Reshaping a nanobody against a Cryptosporidium Pcc1 family protein

The nanobody covered a mostly helical surface of the target, a transcription factor Pcc1 family protein from Cryptosporidium. Leucine, alanine, isoleucine and phenylalanine side chains formed a nonpolar patch there, bordered by charged residues. All structures and binding outcomes described here were computed, not measured.

Target sequence: MYTRKLPIIHKIDIDFVDNRIANIVKNSIEPDLNPVNNQICTKYLKVEGTHLLVTIESCDILVLRKSSNALYEMLILATKAIEEFRD

Starting nanobody: QVQLVESGGGLVQPGGSLRLSCAASGSNSGGFIMGWYRQAPGEQRESVASMLPGGLALYADSVKGRFTISRDNAKNTVALQMNSLKPEDTAVYYCHAQKIRGGEDYKYWGQGTQVTVSS

Predicted complex (target, then binder):
């Protein structure tokens, strides 16, 4: 658990078409969200209505940037895949 | 750059089974969605099944319950187990890999393998 003085926090709010899609996206990325070797970067996911809410906490700005970029790439890829199978 | 090689296609009778395999090679081996598309003569290429890097499998409605996608990340392979095959499953099946990296959408295709379901 980080002290409140140290964590750098990045919050992301993504509004999807409906609750079902938001939950599919959450479930597609959640297994890989916090790797076993996670040293100082913690990620949290929550679905509220049509929104996927992401919180990323890190003590190191470079780790935060890398983790945020990786998350964005996973989100984009998951969303494209779900859209492909939407029918 | 990623290279995809499919195998396992062939001729099978209705109700039969086939297992397709796709091996990926290249410098960008991690973080891909991998999956299968198919194209029948005179038709557009359509998605069949995909597996996200996190292990979630997505299926076209027409193959749910009959086809199973699986992935071996250590070997960079993806397989499609096709059971209860029907004549309408006849198509060229393409392995597909996709990754977002540095804001770019990288997509790769195999050469395809023919699956024919006929009496």
């Amino acid at each position: 658990m980080y002290t409140r003085k140290l964590p750098i926090i990045h919050k992301i709010d993504i509004d999807f078409v409906d609750n079902r899609i938001a939950n599919i996206v959450k479930n597609s990325i959640e297994p890989d969200l916090n790797p076993v070797n996670n040293q100082i970067c913690t990620k949290y996911l929550k679905v509220e209505g049509t929104h996927l809410l992401v919180t990323i906490e890190s003590c190191d700005i470079l780790v935060l940037r890398k983790s945020s970029n990786a998350l964005y790439e996973m989100l984009i890829l998951a969303t494209k895949a779900i859209e492909e199978f939407r029918d | 750059q990623v290279q995809l090689v499919e195998s396992g296609g062939g001729l099978v009778q209705p109700g039969g089974s086939l297992r397709l395999s796709c091996a990926a090679s290249g410098s960008n081996s991690g973080g891909f969605i991998m999956g299968w598309y198919r194209q029948a003569p005179g038709e557009q290429r359509e998605s069949v099944a995909s597996m996200l890097p996190g292990g979630l499998a997505l299926y076209a409605d027409s193959v749910k319950g009959r086809f199973t996608i699986s992935r071996d990340n250590a070997k960079n392979t993806v397989a499609l187990q096709m059971n209860s095959l029907k004549p309408e499953d006849t198509a060229v099946y393409y392995c597909h890999a996709q990754k977002i990296r540095g804001g770019e959408d990288y997509k790769y295709w195999g050469q395809g393998t023919q699956v024919t379901v006929s009496s």

Numbering runs sequentially along each chain, without an antibody scheme. All substitutions were in the nanobody, and each mutant was compared with the parent, the best design up to that point.

Gly54→Ala + Gly103→Lys + Asp105→Ser gave a poorer predicted binder. In the parent, the backbone of Gly54 in CDR2 hydrogen-bonded to target Asp32. In CDR3, Gly103 grazed target Glu73, and Asp105 formed a salt bridge with target Lys80. Serine cannot supply that charge, but the mutant could not be placed reliably, so the cause stayed uncertain.

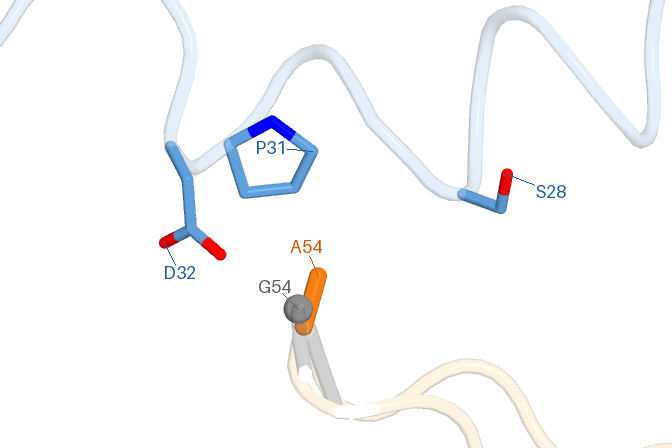
Gly54→Ala near target Ser28, Pro31 and Asp32, with the old side chain gray, the new one orange and target residues blue. Throughout, dashed lines are the polar contacts of just the one model drawn; only those that persist from model to model count as bonds in the text.

With Gly31→Arg + Leu58→Arg + Asp105→Ser, predicted binding was greatly reduced. Gly31 in CDR1 had only brushed target Leu77, whereas Leu58 in CDR2 had rested on target Ala81, Ile82 and Phe85. No dependable pose emerged. Burying a charge in that nonpolar patch may have been costly, although the other substitutions could have contributed.

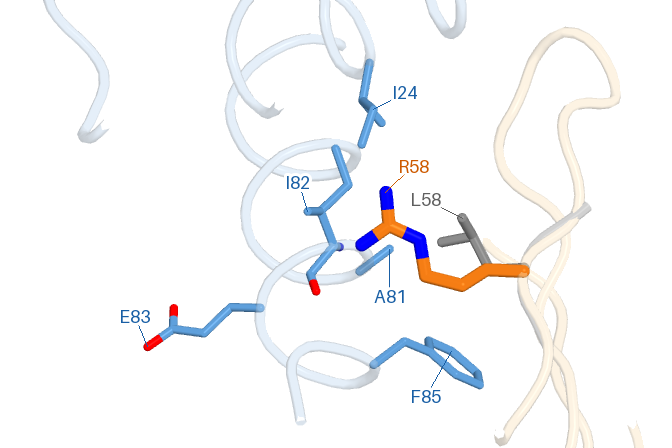
Gly31→Arg's companion substitution Leu58→Arg, laid onto the parent's pose near target Ala81, Ile82 and Phe85.

Pro53→Phe + Leu58→Gly + Gln98→Pro was far inferior by the computed score. Pro53 in CDR2 and Gln98 in CDR3 had both leaned on target Leu77. The model found no convincing arrangement for this mutant. Glycine removed the nonpolar side chain at 58, and exchanging prolines may have distorted both loops.

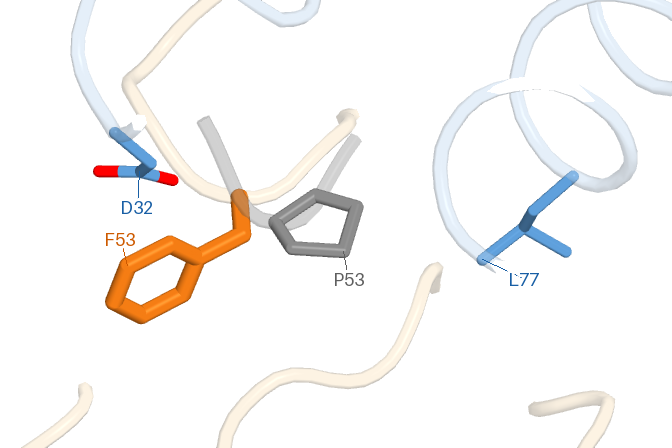
Pro53→Phe, laid onto the parent's pose near target Asp32 and Leu77.

Ser50→Val + Leu52→Lys reduced predicted binding. These CDR2 positions had touched target Phe85 and Ala78, respectively. Lysine plausibly suited the nonpolar alanine less well than leucine did, but the pose was too uncertain to confirm this.

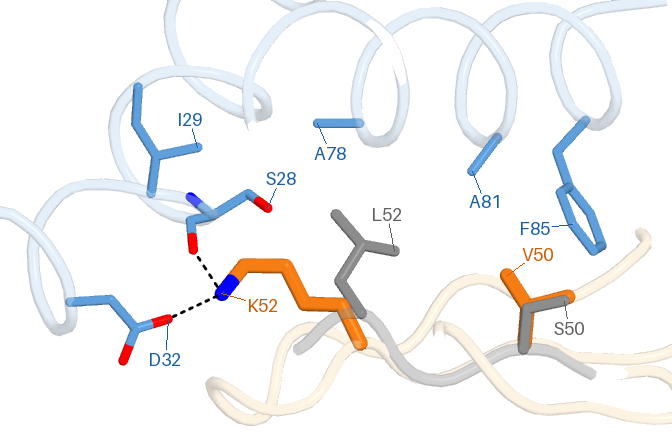
Leu52→Lys and Ser50→Val near target Ala78, Ala81 and Phe85.

Gln98→Arg left predicted binding essentially unchanged. Arginine kept the contact with target Leu77 and also lay against target Lys80, bringing two positive charges together, while the salt bridge from nanobody Asp105 disappeared. Extra packing may have offset the less favorable charges.

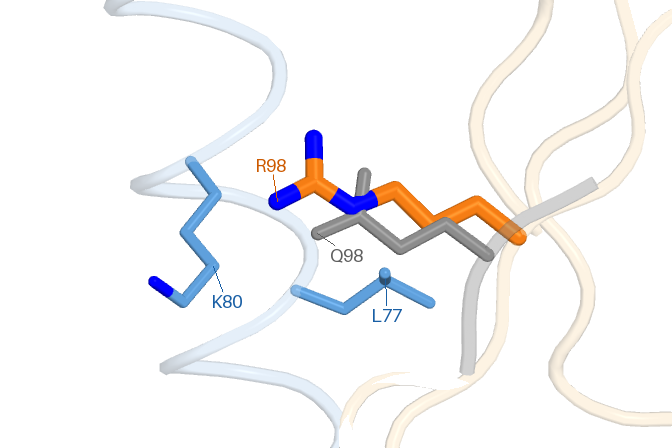
Gln98→Arg beside target Leu77 and Lys80.

Leu58→Ile scored about level with the parent. Isoleucine retained target Ile82 and Phe85 but no longer reached Ala81. Elsewhere in the nanobody, framework Ser47 gained a hydrogen bond to the backbone of target Glu84, Leu56 reached target Asn27, and Leu52 left target Ala78. The patch apparently tolerated a similarly sized aliphatic side chain.

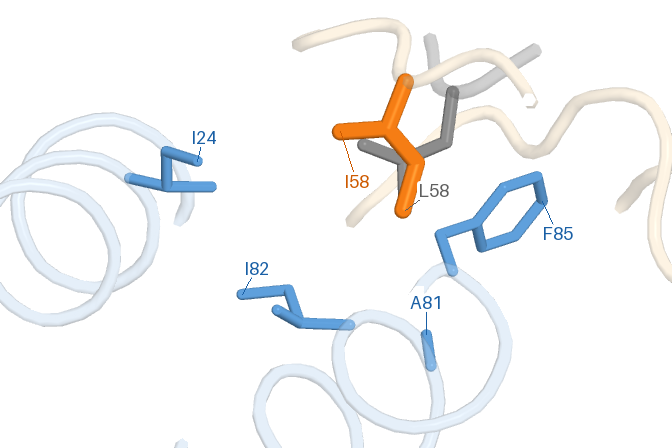
Leu58→Ile near target Ile24, Ala81, Ile82 and Phe85.

For Ser50→Thr + Gly54→Ser, predicted binding was also about the same. Threonine still touched target Phe85. Ser54 exchanged the bond to target Asp32 for one to the backbone of target Ser28 and contacted target Pro31. Nanobody Ile33 and Ser47 lost packing against target Ala81 and Glu84, respectively. Glycine was evidently not indispensable at 54.

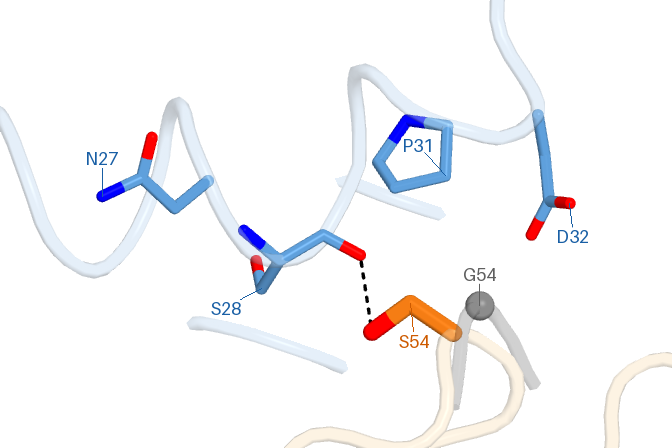
Gly54→Ser near target Ser28, Pro31 and Asp32.

Gly54→Ala + Ile100→Asn + Asp105→Thr made a much poorer predicted binder. Ile100 in CDR3 had nestled against target Glu73, Ile76, Leu77 and Lys80. Polar asparagine seemed a poor replacement there, but with several changes and no trustworthy pose, its share of the loss was unknown.

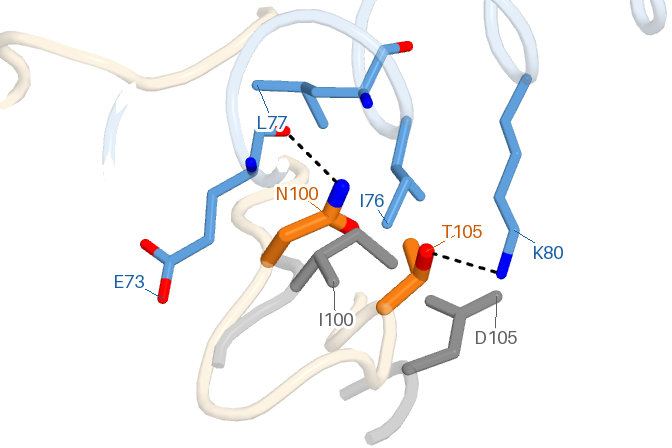
Ile100→Asn and Asp105→Thr near target Glu73, Ile76, Leu77 and Lys80.

Gly30→Ser + Gln98→Arg made no real difference to predicted binding. Position 30 in CDR1 had no lasting target contact as either residue. Arg98 again met target Leu77 and Lys80, this time adding a salt bridge to target Glu84. Nanobody Asp105 lost its own bridge and Ile33 left target Ala81, so gains and losses may have balanced.

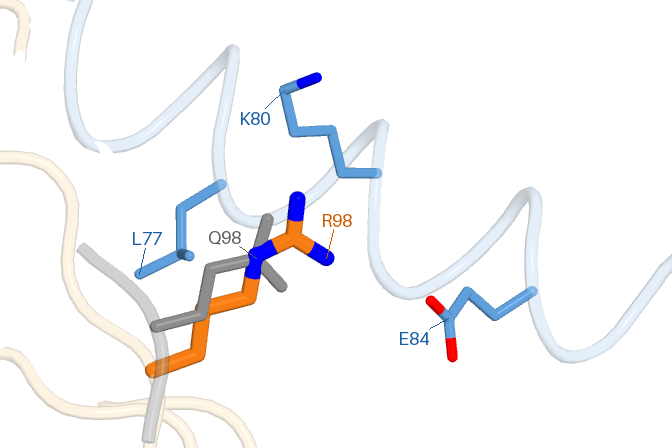
Gln98→Arg among target Leu77, Lys80 and Glu84.

Arg101→Pro was inferior by the computed score. This CDR3 arginine had made only glancing contact with target Glu73, and the mutant had no reliable pose. Proline may have bent the loop carrying nanobody Ile100 and Gly102, or the positive charge near the glutamate may have been missed.

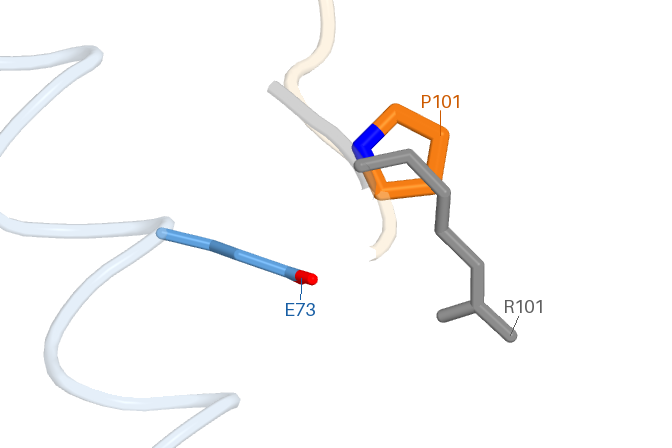
Arg101→Pro near target Glu73.

Leu56→Val improved predicted binding. In CDR2, leucine had touched target Ser28, while valine touched both Asn27 and Ser28. Nanobody Ser47 switched from packing against target Glu84 to hydrogen-bonding with its backbone. The shorter side chain perhaps let this edge of the interface settle more snugly. This mutant became the parent.

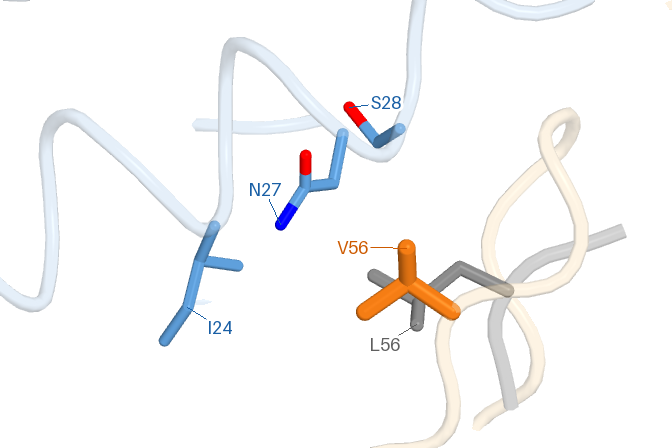
Leu56→Val near target Ile24, Asn27 and Ser28.

Asn28→Val + Phe32→Trp + Lys99→Arg produced a better predicted binder. In CDR1, position 28 still had no stable contact, and Trp32 gained only a faint one with target Leu77. Arg99 in CDR3 skimmed that leucine as lysine had, while nanobody Gly54 lost a backbone hydrogen bond to target Ser28. These contacts did not explain the gain. All three substitutions were carried forward.

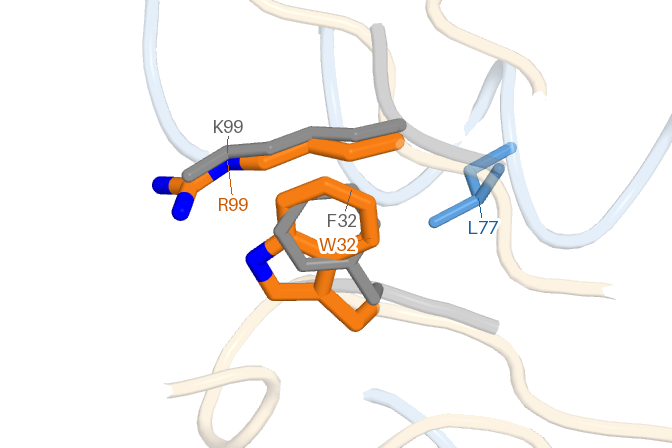
Lys99→Arg and Phe32→Trp near target Leu77.

Leu58→Phe + Gln98→Leu + Gly102→Ala lowered predicted binding. Each new residue kept its predecessor's target partners: Ile24, Ala81, Ile82 and Phe85 for position 58, Leu77 for 98, and a backbone hydrogen bond to Glu73 for 102. Contacts between the framework and target Glu84 rearranged and grew, but nanobody Ile33 lost target Ala81 and Ile100 lost target Glu73. Added bulk may have shifted the fit.

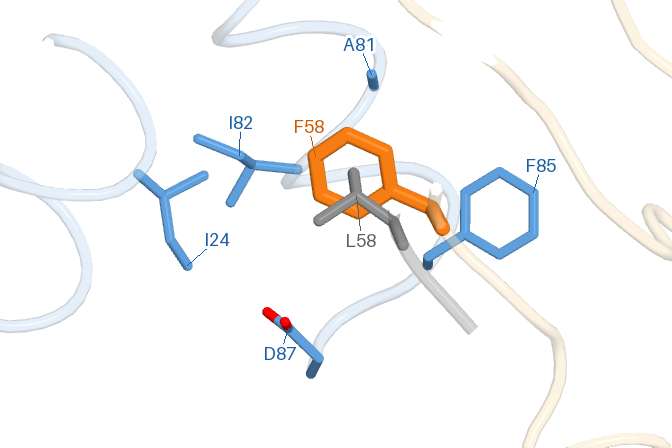
Leu58→Phe near target Ile24, Ala81, Ile82 and Phe85.

After Ile100→Pro, predicted binding was sharply reduced. Proline held on to target Leu77 but gave up Glu73, Ile76 and Lys80. Nanobody Gly102 also lost its hydrogen bond to target Glu73, and Ile33 left target Ala81. This lone substitution suggested that position 100 needed isoleucine's nonpolar reach, an undistorted backbone, or both.

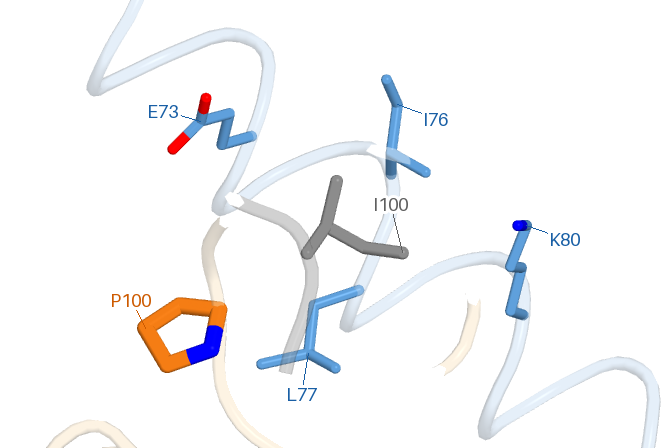
Ile100→Pro near target Glu73, Ile76, Leu77 and Lys80.

Ile33→Val + Gln98→Arg was superior by the computed score. Valine in CDR1 kept the contacts with target Leu77 and Ala81. Arg98 added packing against target Lys80 despite their like charges, and nanobody Asp105 again lost its salt bridge. Nanobody Ser47 regained packing against target Glu84, while Leu58 left target Ala81. Arg98 had been neutral in an earlier parent, so the gain could have reflected valine, the pairing or the changed background. Both substitutions entered the parent.

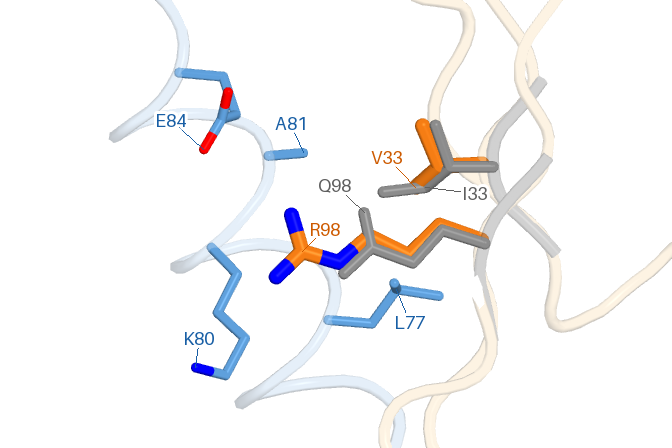
Gln98→Arg and Ile33→Val near target Leu77, Lys80, Ala81 and Glu84.

Trp32→Phe + Leu52→Tyr + Gly102→Tyr was a far poorer predicted binder. Position 32 still grazed target Leu77, and Tyr102 kept the backbone bond to target Glu73. Tyr52 retained target Ser28, Ala78 and Ala81 and added a hydrogen bond to the Ala78 backbone, while nanobody Arg98 gained a salt bridge to target Glu84. The contacts did not account for the drop, though the bulky tyrosines may have strained the fit.

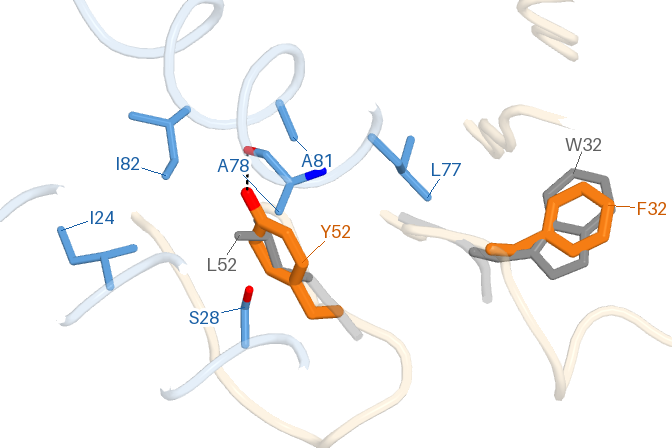
Leu52→Tyr and Trp32→Phe near target Ser28, Leu77, Ala78 and Ala81.

The best design overall carried Asn28→Val + Phe32→Trp + Ile33→Val + Leu56→Val + Gln98→Arg + Lys99→Arg. It was a far better predicted binder than the starting nanobody, with moderate confidence in the modelled interface.

Final nanobody: QVQLVESGGGLVQPGGSLRLSCAASGSVSGGWVMGWYRQAPGEQRESVASMLPGGVALYADSVKGRFTISRDNAKNTVALQMNSLKPEDTAVYYCHARRIRGGEDYKYWGQGTQVTVSS

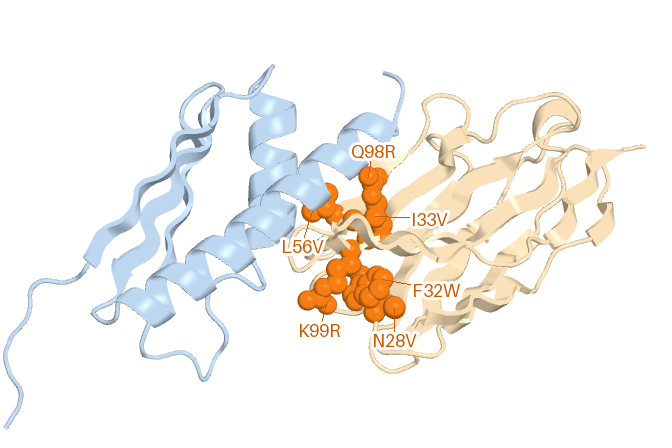
The whole final complex, with the target pale blue, the nanobody pale orange and side chains that differ from the start as orange spheres.

Against this target, the predictions favored covering the nonpolar patch with medium-sized aliphatic side chains. On the nanobody, that meant Ile100 against target Ile76 and Leu77, Val33 against target Leu77 and Ala81, Leu52 against target Ala78 and Ala81, and leucine or isoleucine at 58 against target Ile82 and Phe85. Valine was preferred to leucine at 56, beside target Asn27 and Ser28.

Around the rim, the final model placed nanobody Tyr37 and Ser47 in hydrogen bonds with target Glu84, and Ser50 against target Phe85. The backbones of nanobody Gly54 and Gly102 bonded to target Ser28 and Glu73, respectively. Arg98 was tolerated beside target Lys80, even without the Asp105 salt bridge.

The predictions disfavored proline at nanobody positions 100 and 101. They also argued against charged or aromatic residues at 52 and 58, glycine at 58 and asparagine at 100, although these were tested only in combinations. Extra hydrogen bonds or salt bridges did not by themselves ensure better predicted binding.